The target was a DUF7344 domain-containing protein from Natronococcus, possibly one domain of a longer chain.

Target sequence: MSDRRRVALEILAEYTEPFGLDELAVAIANREAELKADGEERPSVEQVAVTLHHAHLPRLADAGVIEYEPESRRIDPGNFSAGSLRRN

Starting nanobody: QVQLQESGGGLVQAGGSLRLSCAASGRTSYLIAMGWFRQAPGKEREFVAAVRPISGSTYYADSVKGRFTISRDNAKNTVFLQMNSLKPEDTAVYYCAGSTVPRDPGRPDYVDYWGKGTQVTVSS

In silico complex, binder last:
């Protein structure tokens, strides 16, 4: 679980344009599979998307790291250069 | 494992059109971007066009904007490159490319999977 939050932050730091929750979920699942031992399955993209939608993205938006539009599931890292500042 | 298979290359006169296809198979659910690069003899492989399958966002090199169109068939994990108003300078081997990372799709060092390439030759 702490690894998923770290992976999500690493991926979000590389994006400079708006994108959707489903694409982020694939990217996280791919990265988590890459970190696992041979033979372990990639995490379910659907389950990753659920945790992003309900837990991680709302927290990151509240912290000013991203903008997240839950109804469209759109993530925007770029509009708030001041509001996109890394936490302390 | 992702396998990429190109088709549609060939010889065409300047001003003509070709349509390239790239079919992806294997672990295609890992793909974040698909696209095309090309390489002429003695030159480095260069970006042509890309699409992000989930969002549908498209990207083009300046040299092909307005002449080339990338599209995809969501049901078949296939991308197409419609090439219109072809010039002799477009002559190259065209490679299908696939990426599993959310980085600049125009950088060849971010490509995880390459097709074997298909020759496009534009005669004057």
């Amino acid at each position: 679980m702490s690894d998923r939050r770290r992976v999500a932050l690493e991926i979000l730091a590389e994006y400079t344009e708006p994108f959707g929750l489903d694409e982020l979920a694939v990217a996280i699942a791919n990265r988590e599979a890459e970190l696992k031992a041979d033979g372990e399955e990639r995490p379910s993209v659907e389950q990753v998307a659920v945790t992003l939608h309900h837990a991680h993205l709302p927290r990151l938006a509240d912290a000013g790291v991203i903008e997240y539009e839950p109804e469209s599931r759109r993530i925007d890292p770029g509009n708030f250069s001041a509001g996109s500042l890394r936490r302390n | 494992q992702v396998q990429l298979q190109e088709s549609g290359g060939g010889l065409v006169q300047a001003g003509g059109s070709l349509r390239l296809s790239c079919a992806a198979s294997g672990r295609t659910s890992y793909l974040i971007a698909m696209g095309w690069f090309r390489q002429a003899p003695g030159k480095e492989r260069e970006f042509v066009a890309a699409v992000r399958p989930i969002s549908g966002s498209t990207y083009y090199a300046d040299s092909v904007k307005g002449r080339f169109t990338i599209s995809r068939d969501n049901a078949k994990n296939t991308v197409f490159l419609q090439m219109n108003s072809l010039k002799p300078e477009d002559t190259a081997v065209y490679y299908c490319a696939g990426s599993t990372v959310p980085r600049d799709p125009g950088r060849p060092d971010y490509v995880d999977y390459w097709g074997k390439g298909t020759q496009v030759t534009v005669s004057s």

Residues were numbered sequentially along each chain, without an antibody scheme. All structures and binding effects were computed, and none was measured.

The nanobody began with all three CDR loops on the target. In CDR1, Ser29 hydrogen-bonded to target Arg42, Tyr30 lay against Arg42 and Asn30, and Ile32 covered the helical residues Val26 and Ala27. In CDR2, Arg52 bonded to target Tyr15 and formed salt bridges with Glu17 and Glu23, Ile54 rested on Asp22 and Glu23, and Tyr59 bonded to Glu17. In CDR3, Thr100 made a backbone hydrogen bond with target Asn30, Pro102 touched Tyr15 and Ala27, and Arg103 paired with Glu14.

Every edit was made in the nanobody, and each mutant was compared with the parent sequence, meaning the best design up to that point.

For the p.Tyr30Asn/p.Ile32Phe/p.Arg52Lys mutant, predicted affinity fell. No reliable pose emerged, so new contacts could not be read. Asparagine offered less surface than tyrosine, phenylalanine added bulk over target Val26 and Ala27, and lysine had fewer hydrogen-bond donors than arginine. Any of these might have contributed.

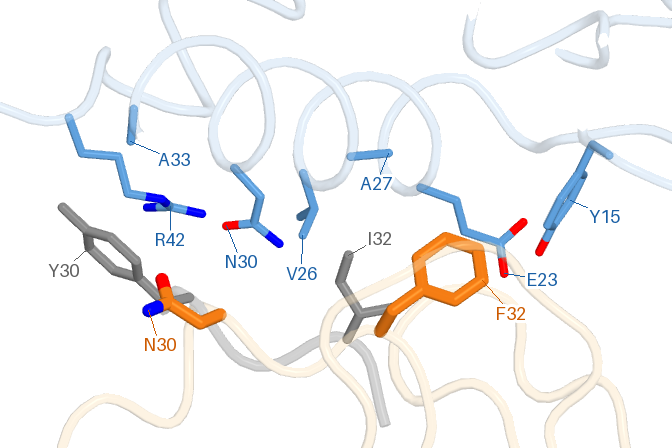
The p.Tyr30Asn/p.Ile32Phe edits near target Val26, Ala27, Asn30 and Arg42, with old side chains gray, new ones orange and target residues blue. Throughout, dashed lines are the polar contacts of just the one model drawn; only those that persist from model to model count as bonds in the text.

The p.Ile32Leu mutant was a stronger predicted binder and became the parent sequence. Leucine covered target Val26 and Ala27 just as isoleucine had, so the contacts did not explain the gain. Moving the branch one carbon farther from the backbone may have improved the fit against the helix.

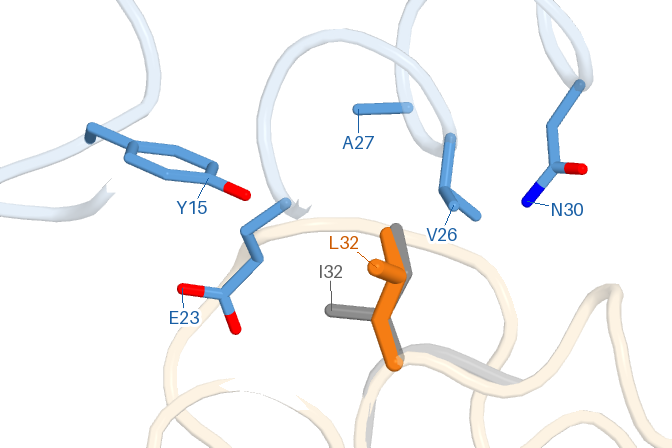
The p.Ile32Leu edit beside target Val26 and Ala27.

Next came p.Pro102Asp, which sharply worsened modelled binding. Proline had rested on target Tyr15 and Ala27, whereas the mutant could not be placed with confidence. A carboxylate was probably ill suited to this hydrophobic patch, which was bordered by the target's own acidic Glu14 and Glu23.

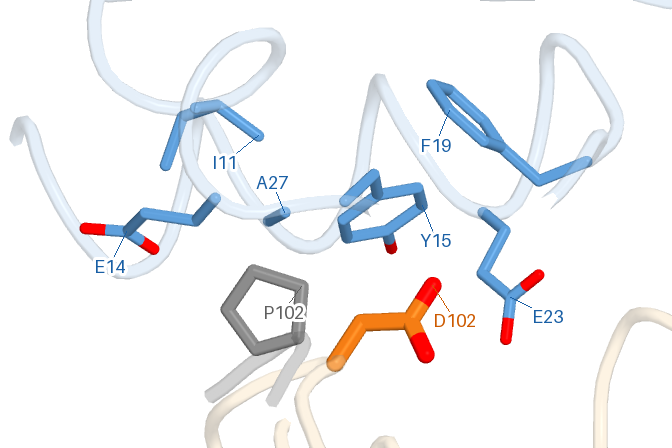
The p.Pro102Asp edit laid onto the parent's pose, near target Glu14, Tyr15, Glu23 and Ala27.

With p.Arg103Val, predicted affinity stayed about level, and the parent was kept. Valine lost the salt bridge to target Glu14, and the pose shifted. Binder Arg52 reached the backbone of target Pro18, Pro102 traded Ala27 for Phe19, and Asp104 met Tyr15, while Ile54 left Val26. The new contacts may have offset the losses.

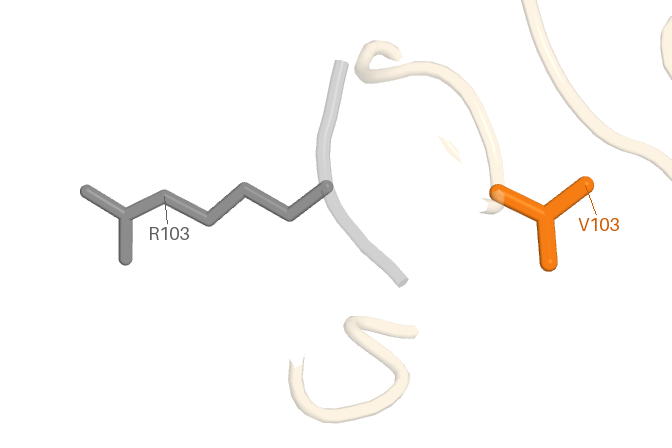
The p.Arg103Val edit with the old binder laid onto the new pose, and no target residue near enough to draw.

The p.Tyr30Phe/p.Leu32Phe/p.Ser55Gly/p.Pro102Arg mutant was a much weaker predicted binder and had no dependable pose. It put a ring where leucine had met target Val26 and Ala27, and a long, charged side chain where proline had met Tyr15. Crowding was plausible, although no single edit could be blamed.

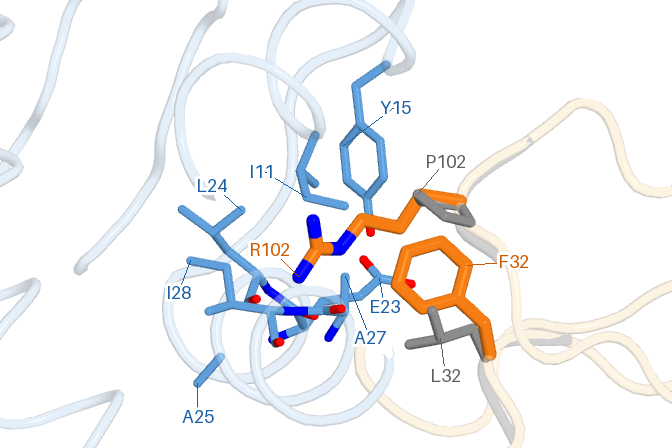
The p.Pro102Arg/p.Leu32Phe edits laid onto the parent's pose, near target Ile11, Tyr15, Glu23 and Ala27.

The single edit p.Ser55Asn greatly worsened modelled binding and left the pose uncertain. Serine had only grazed target Glu23, so that contact hardly explained the loss. This CDR2 position may have needed serine's size or conformational preferences.

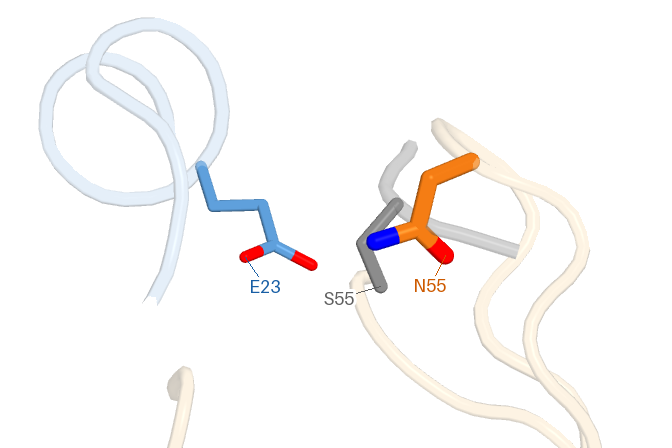
The p.Ser55Asn edit beside target Glu23.

For p.Ser29Asp/p.Leu32Ile/p.Ile54Val/p.Tyr59Met, predicted affinity fell steeply, with no trustworthy pose. The edits undid the favorable leucine, shortened the side chain resting on target Asp22, Glu23 and Val26, and removed the hydroxyl bonded to Glu17. Aspartate might in principle have paired with target Arg42, but it did not rescue the combination.

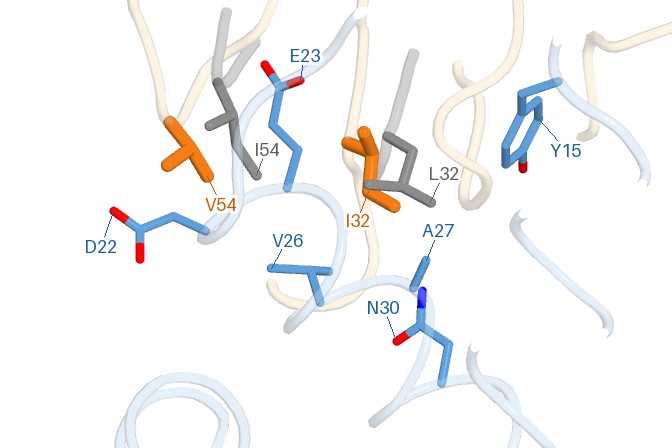
The p.Leu32Ile/p.Ile54Val edits near target Asp22, Glu23, Val26 and Ala27.

The p.Tyr30Arg/p.Leu32Asp/p.Thr100Arg mutant was expected to bind far more weakly, and its placement was unresolved. Arginine replaced the ring that had lain on target Arg42, inviting repulsion, and aspartate brought charge to the nonpolar Val26 and Ala27. Either could have been costly.

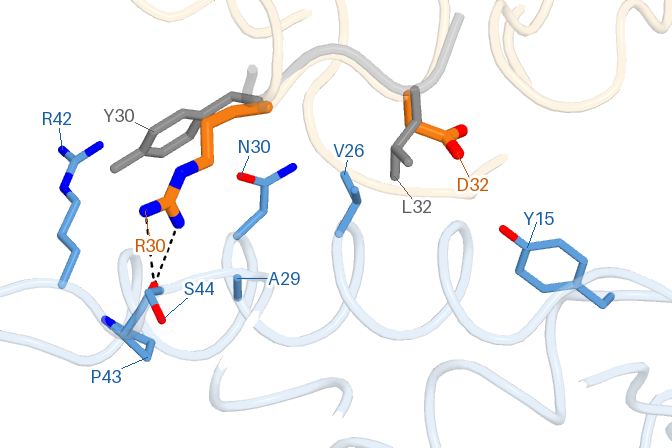
The p.Tyr30Arg/p.Leu32Asp edits near target Val26, Asn30 and Arg42.

Then came p.Ser29His/p.Leu32Val/p.Ile54Val/p.Ser55Val, which severely worsened modelled binding and gave no clear pose. Both serines, one bonded to target Arg42 and one near Glu23, became bulkier, while the two aliphatic residues on the helix shrank. Together these changes probably spoiled the fit.

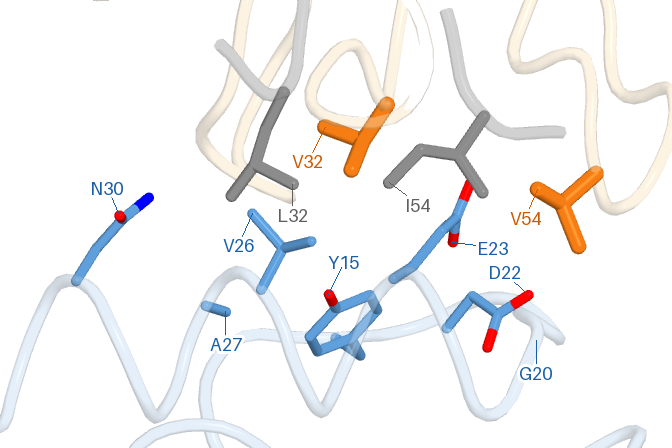
The p.Leu32Val/p.Ile54Val edits near target Asp22, Glu23, Val26 and Ala27.

For p.Tyr30Ser/p.Pro102Leu/p.Val111Tyr, predicted affinity rose, and this mutant became the parent sequence. Where proline had touched target Tyr15 and Ala27, leucine reached Ile11, Tyr15 and Phe19, a cluster suited to a hydrophobic side chain. Binder Leu32 also gained target Glu23, and Arg52 bonded to Tyr15. Ser30 kept the backbone bond to target Asn30, but the ring's packing and Ser29's bonds to Arg42 were lost. Tyr111 made no lasting contact. Leu102 was the likeliest source of the gain, though it was not tested alone.

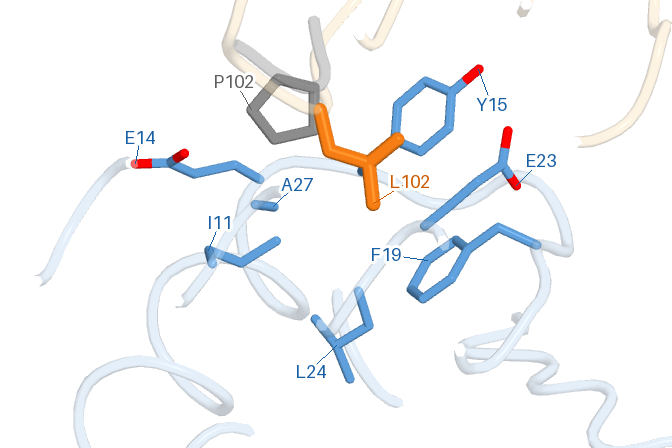
The p.Pro102Leu edit among target Ile11, Tyr15, Phe19 and Ala27.

The p.Ser30Tyr/p.Ile54Leu/p.Thr100Ile/p.Gly106Glu mutant was a stronger predicted binder and was carried forward as the parent. The restored tyrosine again lay on target Asn30 and Arg42, and binder Ser29 recovered its bonds to Arg42, suggesting that the ring helped position CDR1. Leu54 kept target Asp22 and Glu23 but left Val26, and Arg52 gained a bond to the Pro18 backbone. Ile100 preserved the backbone bond to target Asn30, while Glu106 found no steady partner. The credit could not be divided among these edits.

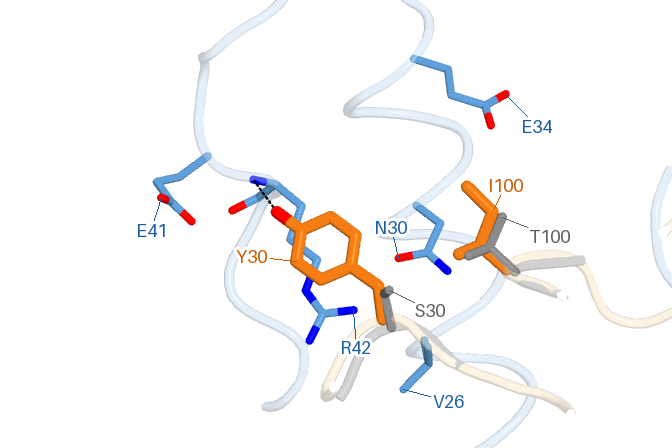
The p.Ser30Tyr/p.Thr100Ile edits near target Asn30, Glu34 and Arg42.

The combination p.Ser29Gly/p.Tyr30Gly/p.Leu32Met/p.Asp104Ser greatly worsened modelled binding. Methionine kept leucine's contacts with target Glu23, Val26 and Ala27, Ser104 brushed Tyr15 as aspartate had, and Leu54 gained Val26. The glycines, however, lost the hold on target Arg42, though the backbone bond to Asn30 survived. That loss, perhaps with a floppier CDR1, was the most plausible cause.

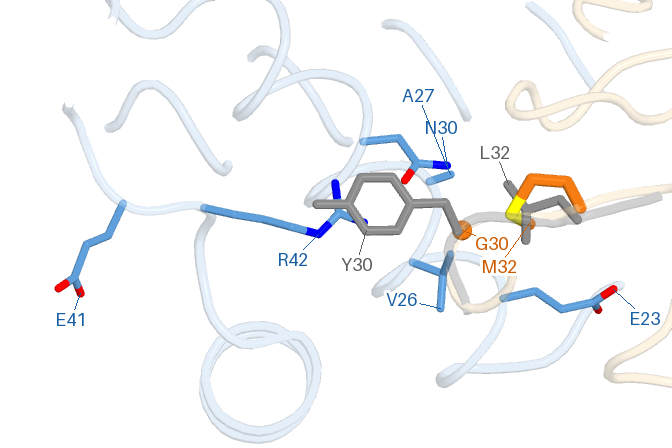
The p.Leu32Met/p.Tyr30Gly edits near target Val26, Ala27, Asn30 and Arg42.

For p.Leu32Ala/p.Leu54Ile/p.Ile100Thr/p.Leu102Pro, predicted affinity dropped sharply, and no convincing pose remained. Three edits restored starting residues, including proline in place of the leucine spanning target Ile11, Tyr15, Phe19, Glu23 and Ala27. With alanine also offering little to Val26, much hydrophobic contact was probably lost.

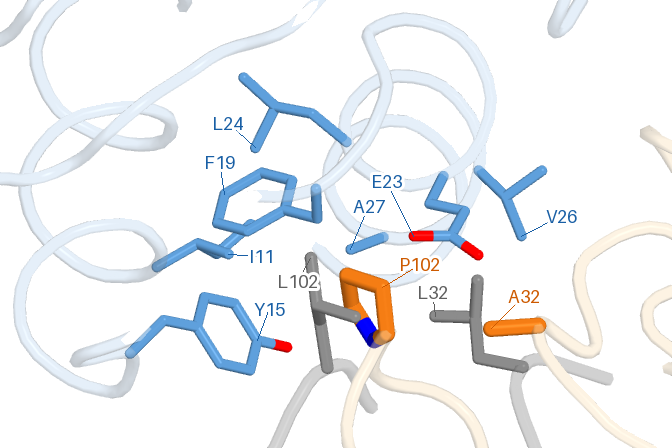
The p.Leu102Pro/p.Leu32Ala edits near target Ile11, Tyr15, Phe19, Val26 and Ala27.

The p.Ser29Thr/p.Leu32Thr/p.Leu54Phe/p.Leu102Ile mutant was a far weaker predicted binder, without a settled pose. Three positions gained a branch next to the backbone, and a ring replaced the leucine on target Asp22 and Glu23. Shape may have mattered as much as hydrophobicity, but the effects were not separable.

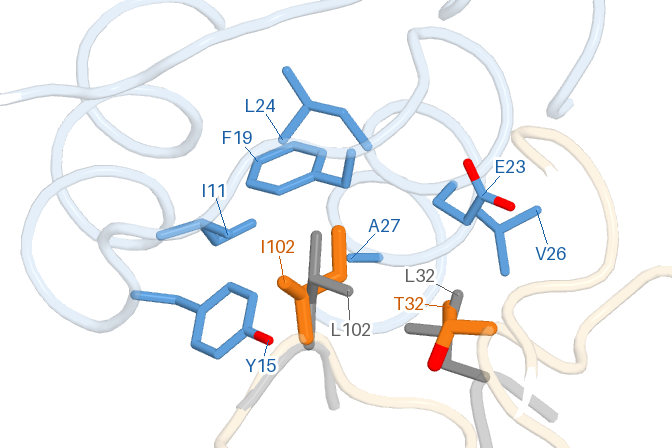
The p.Leu102Ile/p.Leu32Thr edits near target Ile11, Tyr15, Phe19, Val26 and Ala27.

Taken alone, p.Leu54Ala worsened modelled binding. Alanine still touched target Asp22 and Glu23, and binder Ser55 gained a hydrogen bond to Glu23. Arg52, however, lost its bond to the target Pro18 backbone, and its salt bridge with Glu23 gave way to simple packing. Leucine's bulk may therefore have supported the neighboring polar network.

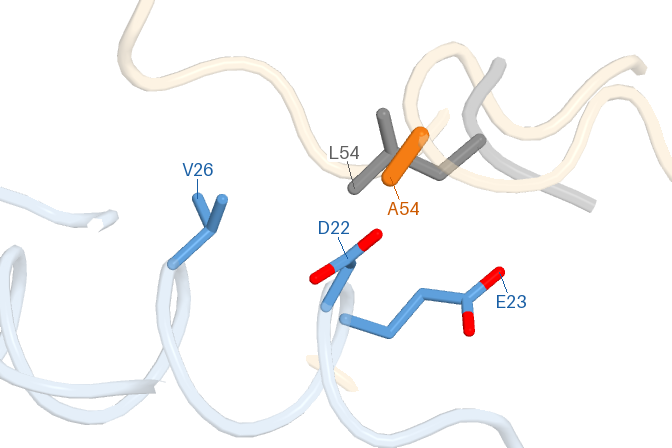
The p.Leu54Ala edit beside target Asp22, Glu23 and Val26.

For p.Ser29Leu/p.Leu54Ile/p.Tyr59Thr/p.Arg103Lys, predicted affinity fell heavily, and the pose was unreliable. Leucine lacked serine's hydroxyl for bonding to target Arg42, and isoleucine altered the shape presented to Asp22 and Glu23. These seemed likelier causes than the other edits, since Tyr59 had only skimmed target Tyr15 and Glu17, and Arg103 had been replaceable in an earlier parent.

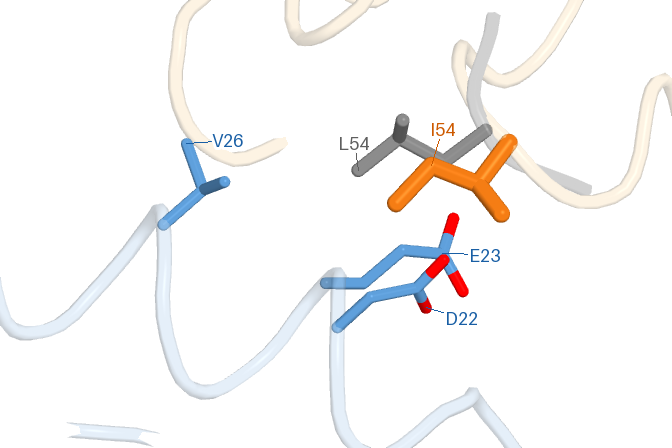
The p.Leu54Ile edit laid onto the parent's pose, near target Asp22, Glu23 and Val26.

The best design overall carried p.Ile32Leu/p.Ile54Leu/p.Thr100Ile/p.Pro102Leu/p.Gly106Glu/p.Val111Tyr. It was predicted to bind far better than the starting nanobody, although its interface was modelled with only moderate confidence.

Final nanobody: QVQLQESGGGLVQAGGSLRLSCAASGRTSYLLAMGWFRQAPGKEREFVAAVRPLSGSTYYADSVKGRFTISRDNAKNTVFLQMNSLKPEDTAVYYCAGSIVLRDPERPDYYDYWGKGTQVTVSS

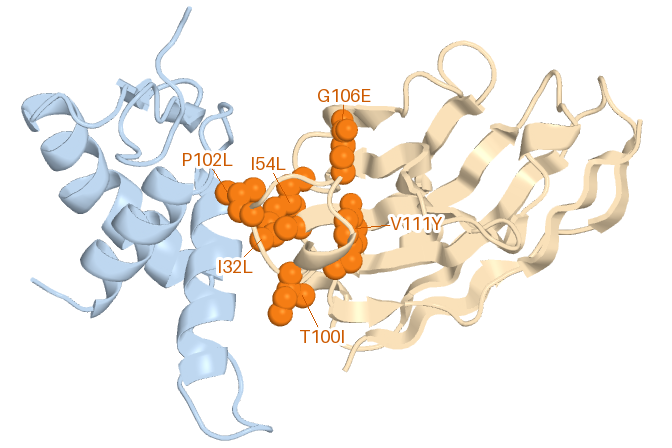
The whole final complex, with the target pale blue, the binder pale orange and side chains that differ from the start as orange spheres.

Against this target, the predictions favored leucine at binder position 32, over target Val26 and Ala27, and at 54, against Asp22 and Glu23, each supported by a single-edit comparison. Less directly, they favored leucine at 102, among target Ile11, Tyr15 and Phe19. Around this core, the best design used Ser29's hydroxyl and Tyr30's ring to hold target Arg42, backbone bonds from positions 30 and 100 to target Asn30, and Arg52 to link Tyr15, Pro18 and Glu23. The salt bridge from binder Arg103 to target Glu14 appeared dispensable.

The clearest things to avoid were aspartate at binder position 102, asparagine in place of Ser55, and alanine at 54. The predictions also disfavored aromatic, polar or smaller residues at 32 and replacements for Ser29, though that evidence came only from combined edits.